The target is a TPM domain-containing protein from Planctomycetota, with the sequence: MLVASQLFTDSDRQRINQAVQAAEQCTSAEIVPVVATASGRYDRAEDIAGLWLGIAGMVTVSQLWPANTAGSWGADSLIWHTTALAGVTLVGFLTGAAVVSRVSGLRRLFTPSRQMTEEVQSAAATAFFDNRVHHTTHGGGLLVYISLYERMVVLLPDQSVRASLGQPVIEQLCQSLTEQLRASGPSSALLHVIPQLGGRLSAALPQSDARPNRNERPDALVTID

The starting design is a 63-residue minibinder with the sequence: REIYRTDERDDRGRRLLLYIRDGDDEYYLYYDEDGDPNYADVYYRSPDGRMRETIYQLARWDR

A model of the two together, with the target as the first chain:
Amino acid sequence: MLVASQLFTDSDRQRINQAVQAAEQCTSAEIVPVVATASGRYDRAEDIAGLWLGIAGMVTVSQLWPANTAGSWGADSLIWHTTALAGVTLVGFLTGAAVVSRVSGLRRLFTPSRQMTEEVQSAAATAFFDNRVHHTTHGGGLLVYISLYERMVVLLPDQSVRASLGQPVIEQLCQSLTEQLRASGPSSALLHVIPQLGGRLSAALPQSDARPNRNERPDALVTID
Amino acid sequence: REIYRTDERDDRGRRLLLYIRDGDDEYYLYYDEDGDPNYADVYYRSPDGRMRETIYQLARWDR
């Protein structure tokens, strides 16, 4: 799975920067697009797969090992039986964990949807805070958060943006973003939705005064690998 | 900064999923596990010192 920073060429980033700048010229709001490779680590899936492979190995050794360990070598046979069980269990656990850690489709399969939702919620909120979306002097930022592994998006507006657009409009824009992501991928989705955001924001929060040059950042798109 | 994941709940049973503090900036994410998973309530301190609130909107495209 490619990381978020590798999915966007310099040309893609330039086009997204231009789209953000164009949208922001007509509104007092700021649009902060963030794309993350994943919002959580989901290490539990690795442990679960490793646990089941370890158990399968232990059962296999138990079935194949001779039942009669009594006799002159009983103590030695018992030691080797115990060592074989421990070794197979450890190898099974490590093998299962390694396979799941490298195959994102398998990890996603063993991760509950609720856990993924909570991780995305937490990561989007952290991105909102870290990117200072709430620290605008003119009363509004809007975080557009895309998490590629979980295939989830979050729109998280500052209070003034939410009050002006209303939750139904934000839900519509979120659904439009998901439709574009399903059809064409993250770069095309942002290029499609950012002008829609600009149109909605310009109607609700029009630019009232000449805005200080707040677009001195080298890149409007933030990627999180 | 300080980031905490907690199991604390408010009067309405919402879980304080995330708390962030960086100097005077505070950020609270409340999530109702029994409610609609696509919404979460966010409370934060603005630069003017006032507490603001907003609502997070989540959606999926996994099909």

All structures and outcomes are computed rather than measured, with each effect taken from a comparison of predicted interfaces.

The first candidate has arginine in place of Tyr44, which lies against target Phe128 and His134 and hydrogen-bonds to Asp158 and the Gln159 backbone. With this mutation, predicted binding is weaker than for the parent, here the starting design. Arg44 only grazes target His135. The cost may come from placing a long, positively charged side chain here, and not simply from losing the ring.

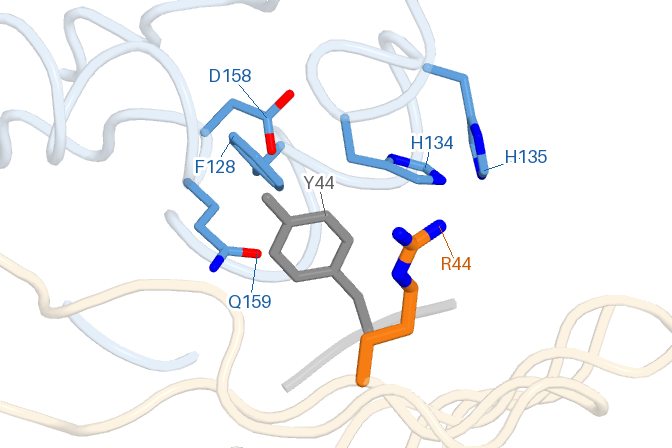
Arginine (new, orange) in place of binder Tyr44 (old, gray), with target Phe128, His134, His135, Asp158 and Gln159 in blue. Here and below, any dashes link polar atoms that lie close in one sampled model; the text counts only contacts that most of the models share.

Tryptophan in place of Thr54 removes a small side chain that hydrogen-bonds to the backbone of target Pro157. The complex is predicted to form less readily. Trp54 reaches target Phe128, Asp158 and Gln159, but binder Tyr44 loses its contacts with Phe128 and Asp158. The large ring probably competes with its neighbor while giving up the bond to Pro157.

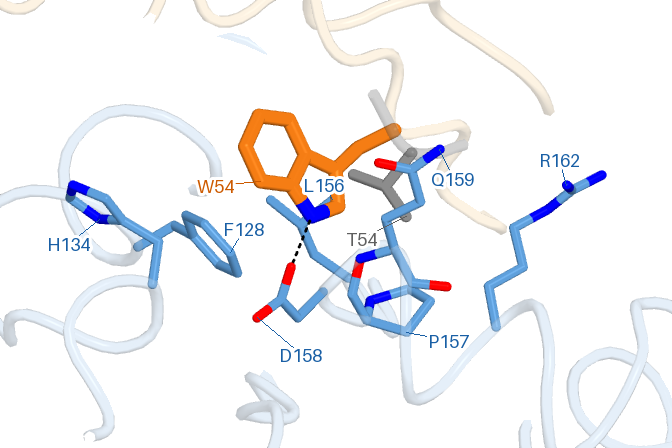
Tryptophan in place of binder Thr54, with target Phe128, Pro157, Asp158 and Gln159.

The next candidate carries leucine in place of Tyr56, which rests on target Gln121 and Val154 and hydrogen-bonds to the backbone of Val120 and Gln121. The binder is improved in predicted binding and becomes the parent. Leu56 gives up the hydrogen bonds, keeps the packing and adds target Leu156. A compact aliphatic group seems to suit this largely nonpolar spot between the target's helix and strand.

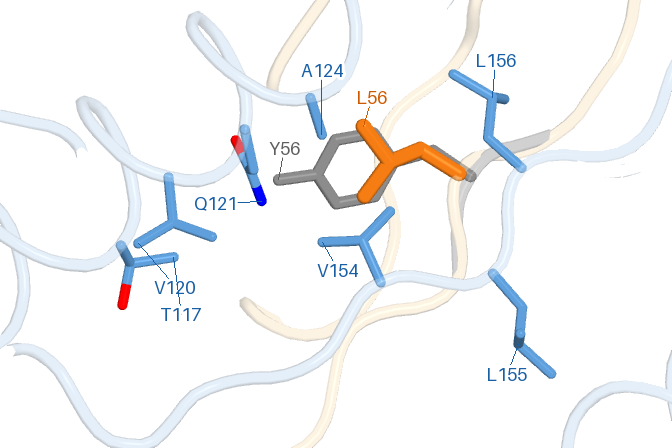
Leucine in place of binder Tyr56, with target Val120, Gln121, Val154 and Leu156.

Leucine in place of Tyr39 comes together with aspartate in place of Ser46. Tyr39 touches target Gln167 and hydrogen-bonds to Glu171, while Ser46 has no lasting contact. The pair is predicted to benefit binding, and both mutations are carried forward. Leu39 only brushes the target and Asp46 stays free of it. Elsewhere, binder Leu18 gains target Ala125, and binder Tyr44 trades its hydrogen bond to target Asp158 for packing. These shifts do not clearly explain the gain, and neither mutation can be credited alone.

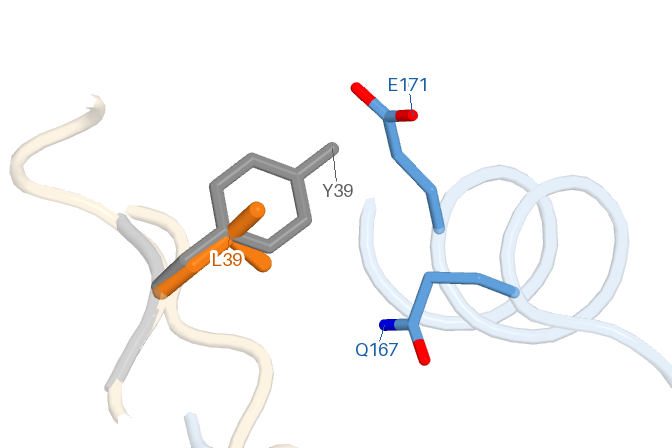
Leucine in place of binder Tyr39, with target Gln167 and Glu171.

Phenylalanine in place of Leu29 enlarges a strand residue that sits against Gln121 on the target helix. Modelled binding is weaker than for the parent. Phe29 contacts target Ala125 instead, which suggests that the rigid ring cannot settle against Gln121 as leucine does.

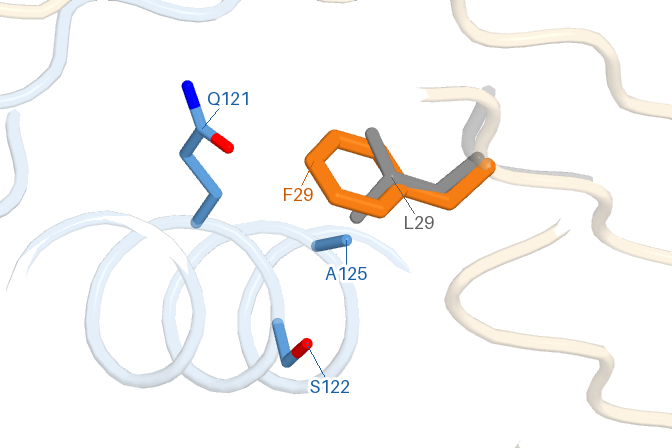
Phenylalanine in place of binder Leu29, with target Gln121, Ser122 and Ala125.

Valine in place of Ile55 shortens a side chain lying against target Arg162 and Gln167. The complex is expected to form about as readily, and the parent is retained. Val55 keeps both contacts, so isoleucine's extra carbon appears dispensable.

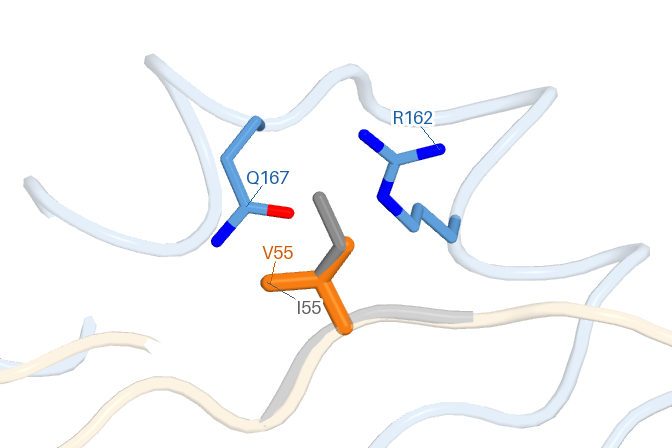
Valine in place of binder Ile55, with target Arg162 and Gln167.

Another candidate has arginine in place of both Leu39, which skims target Gln121 and Gln167, and Pro47, a loop residue resting on target His135. It is essentially unchanged in predicted binding and is not kept. Arg39 forms a salt bridge with target Glu171, and Arg47 adds hydrogen bonds to the backbone of target Thr136 and Thr137. Binder Pro37, however, loses its backbone bond to target Gln121. That loss, or the cost of ordering and desolvating two long side chains, may cancel the gains.

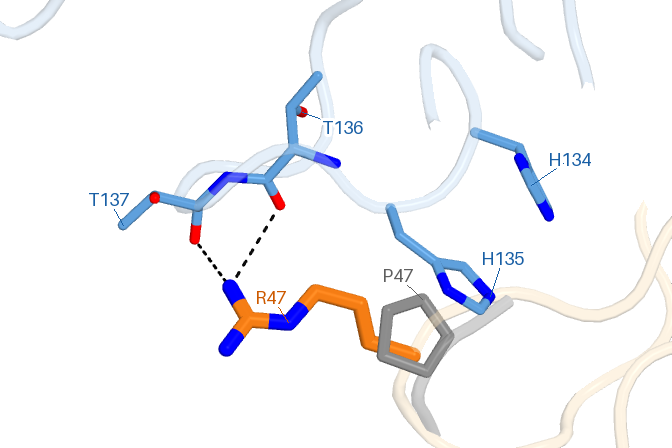
Arginine in place of binder Pro47, with target His135, Thr136 and Thr137.

Glycine in place of Leu17 deletes a strand side chain that leans on target Glu118. The mutation is predicted to be detrimental to binding. Gly17 makes only a glancing contact with target Ser122, and binder Leu18 and Tyr27 both lose target Ala125. Lost packing and glycine's poor strand propensity probably loosen the sheet's fit against the helix.

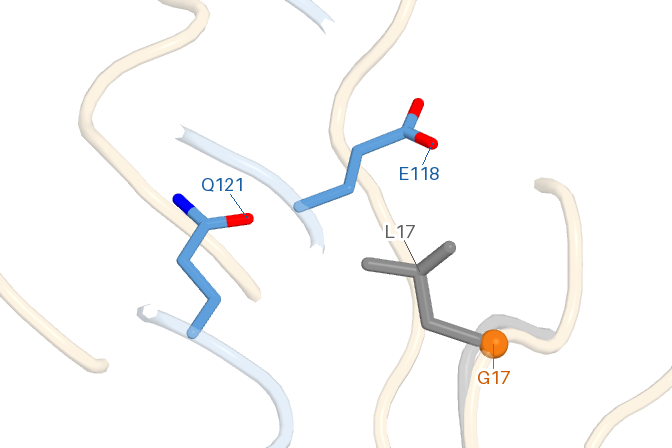
Glycine in place of binder Leu17, with target Glu118 and Gln121.

Serine in place of Ala59 adds a hydroxyl to a residue whose backbone pairs with that of target Val153. Computed binding is about the same as for the parent, which stays. Ser59 preserves the pairing, touches target Cys174 and hydrogen-bonds to Thr178. The new bond may only repay the cost of taking the hydroxyl out of water.

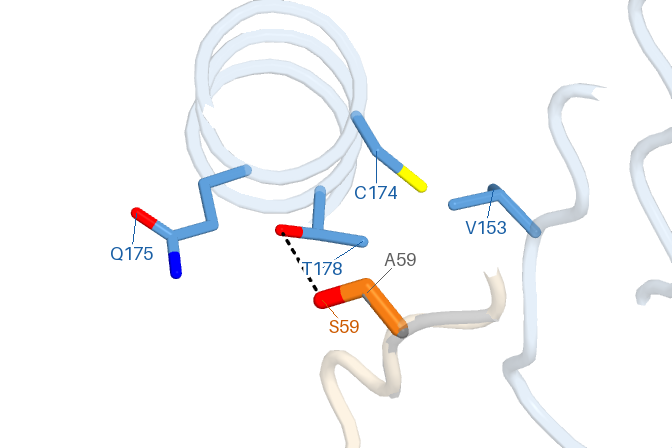
Serine in place of binder Ala59, with target Val153, Cys174 and Thr178.

Arginine in place of Asp62 reverses a charge near the binder's C-terminus that forms a salt bridge with target Arg108. The complex is predicted to form about as readily, so the parent stands. The bridge disappears, and Arg62 scarcely reaches target Arg182. An ion pair this close to the chain end probably contributes little.

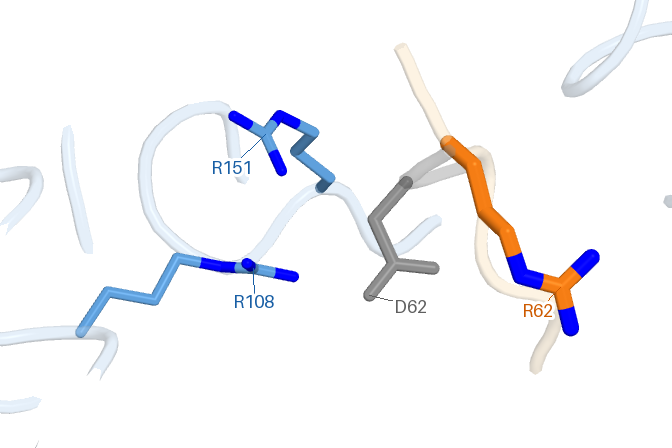
Arginine in place of binder Asp62, with target Arg108 and Arg151.

Alanine in place of Tyr31 is combined with threonine in place of Glu33. Tyr31 covers target Glu118 and Gln121, while Glu33 forms a salt bridge with target Arg114 and lies near the like charge of Glu118. Carrying both mutations, the binder is impaired in predicted binding. Neither new residue holds a contact with the target, although binder Asp32 picks up a bridge to Arg114. Reduced coverage of the helix is a plausible cause, but the two effects cannot be separated.

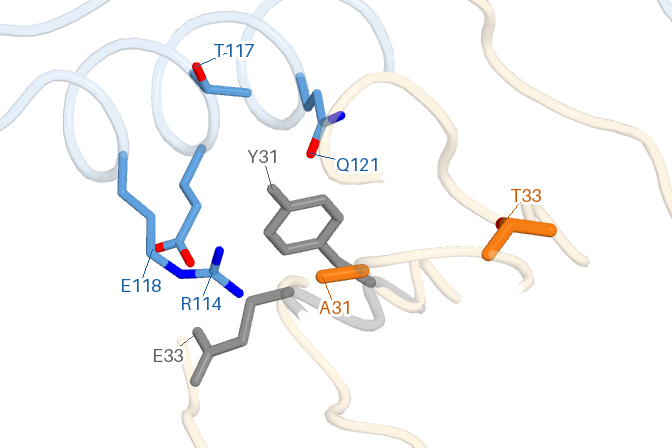
Alanine and threonine in place of binder Tyr31 and Glu33, with target Arg114, Glu118 and Gln121.

Valine in place of Pro47 alters the loop residue beside target His135. The mutation is expected to be neutral for binding and is not carried forward. Val47 retains that contact and adds target Thr137. Together with the arginine variant, this suggests that extra contact with this target loop is worth little.

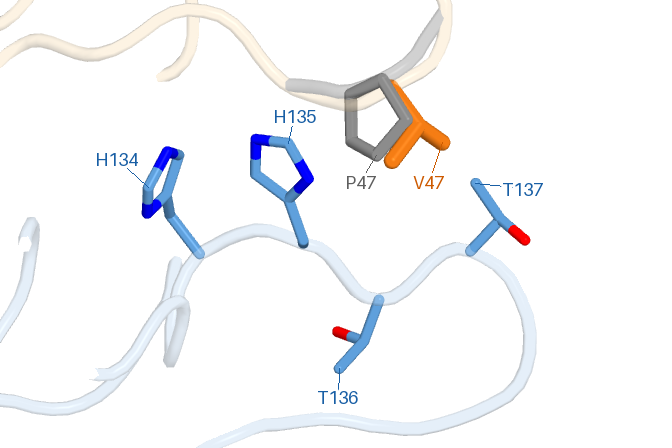
Valine in place of binder Pro47, with target His135 and Thr137.

The next candidate has serine in place of Tyr44 and glutamine in place of Asp62. In the parent, Tyr44 touches target His134 and Asp158 and hydrogen-bonds to the Gln159 backbone, while Asp62 pairs with target Arg108. Predicted binding is about the same, and the parent remains. Both new residues make only marginal contact, while binder Arg60 gains a hydrogen bond to target Thr117 and binder Arg63 meets target Arg151. The ring at position 44 thus seems dispensable, at least in this combination.

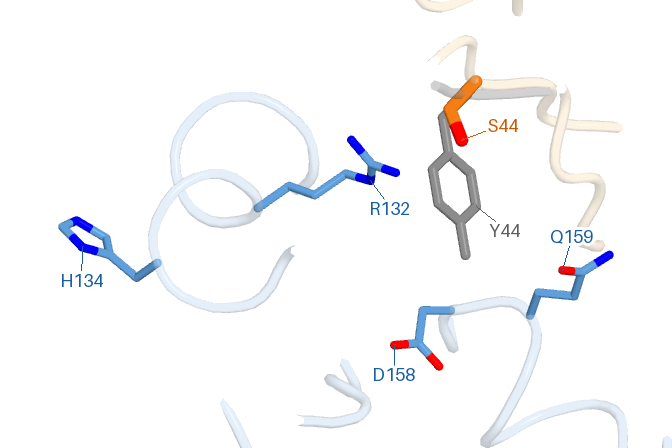
Serine in place of binder Tyr44, with target Arg132, His134, Asp158 and Gln159.

Glutamine in place of Tyr31 replaces the ring lying over target Glu118 and Gln121. The modelled complex forms about as readily, and the parent is kept. Gln31 hydrogen-bonds to target Gln121, so a polar side chain long enough to reach the helix can apparently stand in for aromatic packing.

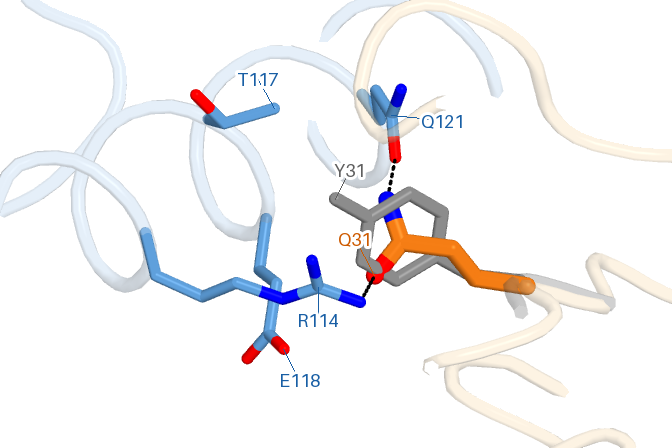
Glutamine in place of binder Tyr31, with target Glu118 and Gln121.

Tyrosine in place of Thr54 comes with phenylalanine in place of Leu56. Thr54 bonds to the backbone of target Pro157, and Leu56 sits among target Gln121, Val154 and Leu156. The binder is severely impaired in predicted binding. Tyr54 exchanges the hydrogen bond for contact with target Phe128 and Asp158. Phe56 extends to target Ala124 and Ala125, while binder Leu18 and Tyr27 lose Ala125. Two added rings may crowd the interface, consistent with the results for Trp54 and Tyr56, though the share of each is unknown.

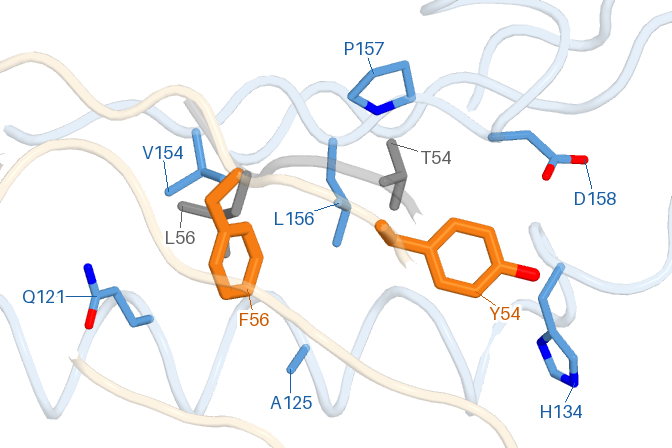
Tyrosine and phenylalanine in place of binder Thr54 and Leu56, with target Gln121, Ala125, Val154, Leu156, Pro157 and Asp158.

A further candidate has proline in place of both Leu29, which contacts target Gln121, and Asp46, which has no stable partner on the target. The pair is predicted to be detrimental to binding. Pro29 shifts to target Ala125, Pro46 hardly meets target His134, and binder Val42 loses target Leu156. Proline lacks the backbone amide hydrogen used in sheet pairing, so either mutation could distort its strand. The lost Gln121 contact, also seen with Phe29, may contribute.

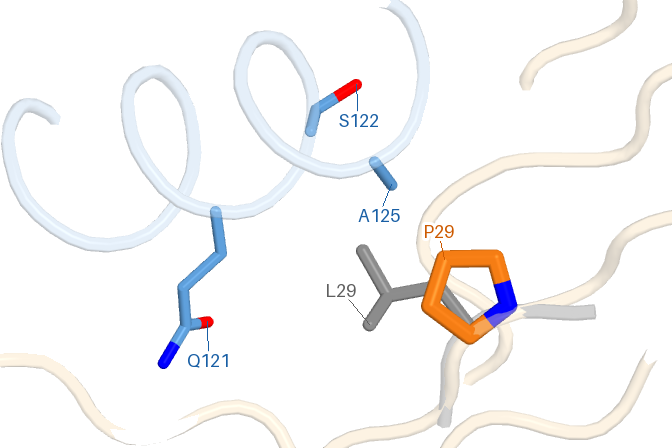
Proline in place of binder Leu29, with target Gln121, Ser122 and Ala125.

Lysine in place of Leu58 introduces a charge at a position facing target Val120, Met152 and Val154. Computed binding is about the same as for the parent, which is retained. Lys58 keeps target Met152 and Val154 and exchanges Val120 for Thr117. Its aliphatic stem probably substitutes for leucine while the amine stays solvated.

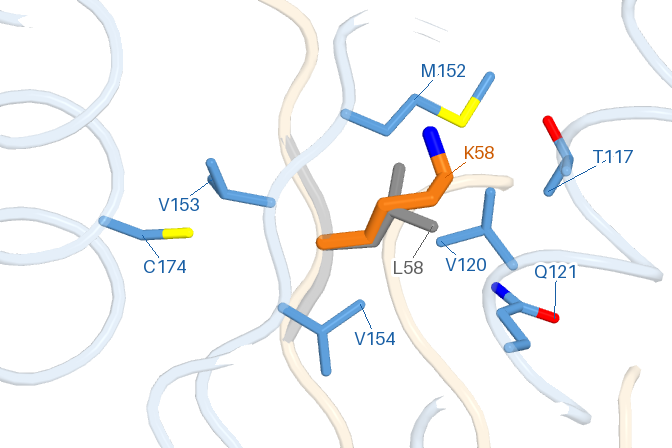
Lysine in place of binder Leu58, with target Thr117, Val120, Met152 and Val154.

Isoleucine in place of Tyr27 changes a strand residue set against Ala125, Phe128 and Phe129 on the target helix. The complex is predicted to form more readily, and the mutation is kept. Ile27 holds the same partners, while binder Asp25 gains packing and a hydrogen bond with target His134, and binder Leu29 adds target Ala125. A smaller, strand-favoring side chain may let the sheet settle closer to this hydrophobic patch.

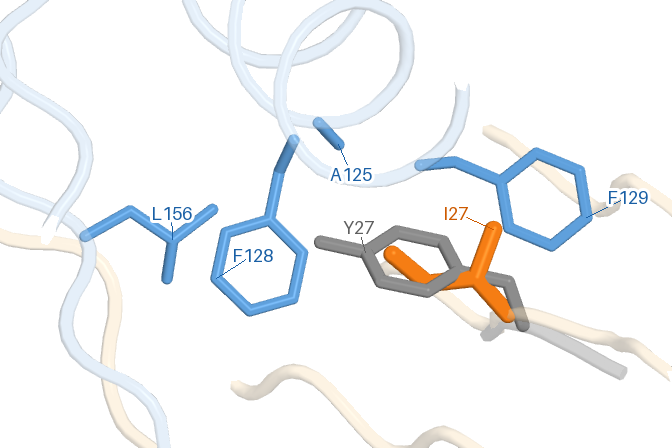
Isoleucine in place of binder Tyr27, with target Ala125, Phe128 and Phe129.

The best design overall carries Ile27, Leu39, Asp46 and Leu56, and is predicted to bind far better than the start. Its sequence is: REIYRTDERDDRGRRLLLYIRDGDDEIYLYYDEDGDPNLADVYYRDPDGRMRETILQLARWDR

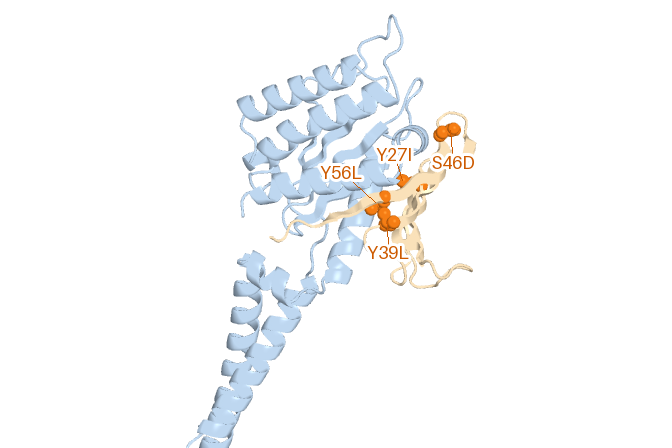
The whole final complex, with the target in pale blue, the binder in pale orange and the side chains that differ from the start as orange spheres.

The predictions favor a binder that pairs a strand with the target's sheet and lays nonpolar side chains along the adjacent helix. Binder Gln57, Ala59 and Trp61 make the backbone bonds to target Leu155, Val153 and Arg151. Trp61 also packs extensively, although neither it nor Gln57 is varied here. Medium-sized aliphatic residues are preferred across the binder's sheet: isoleucine at 27 against target Phe128 and Phe129, leucine at 56 against target Val154 and Leu156, and leucines at 17 and 29 along the helix. Position 54 does best with threonine, which bonds to the target backbone. Leu39 and Asp46 are supported only as a pair.

Other binder positions are more permissive in the models, accepting tyrosine or glutamine at 31, isoleucine or valine at 55, leucine or lysine at 58, and alanine or serine at 59. Peripheral salt bridges and added loop contacts make little predicted difference. The predictions disfavor aromatic rings at 27, 29, 54 and 56, arginine at 44, glycine at 17, shortening 31 and 33 together, and the pair of strand prolines at 29 and 46.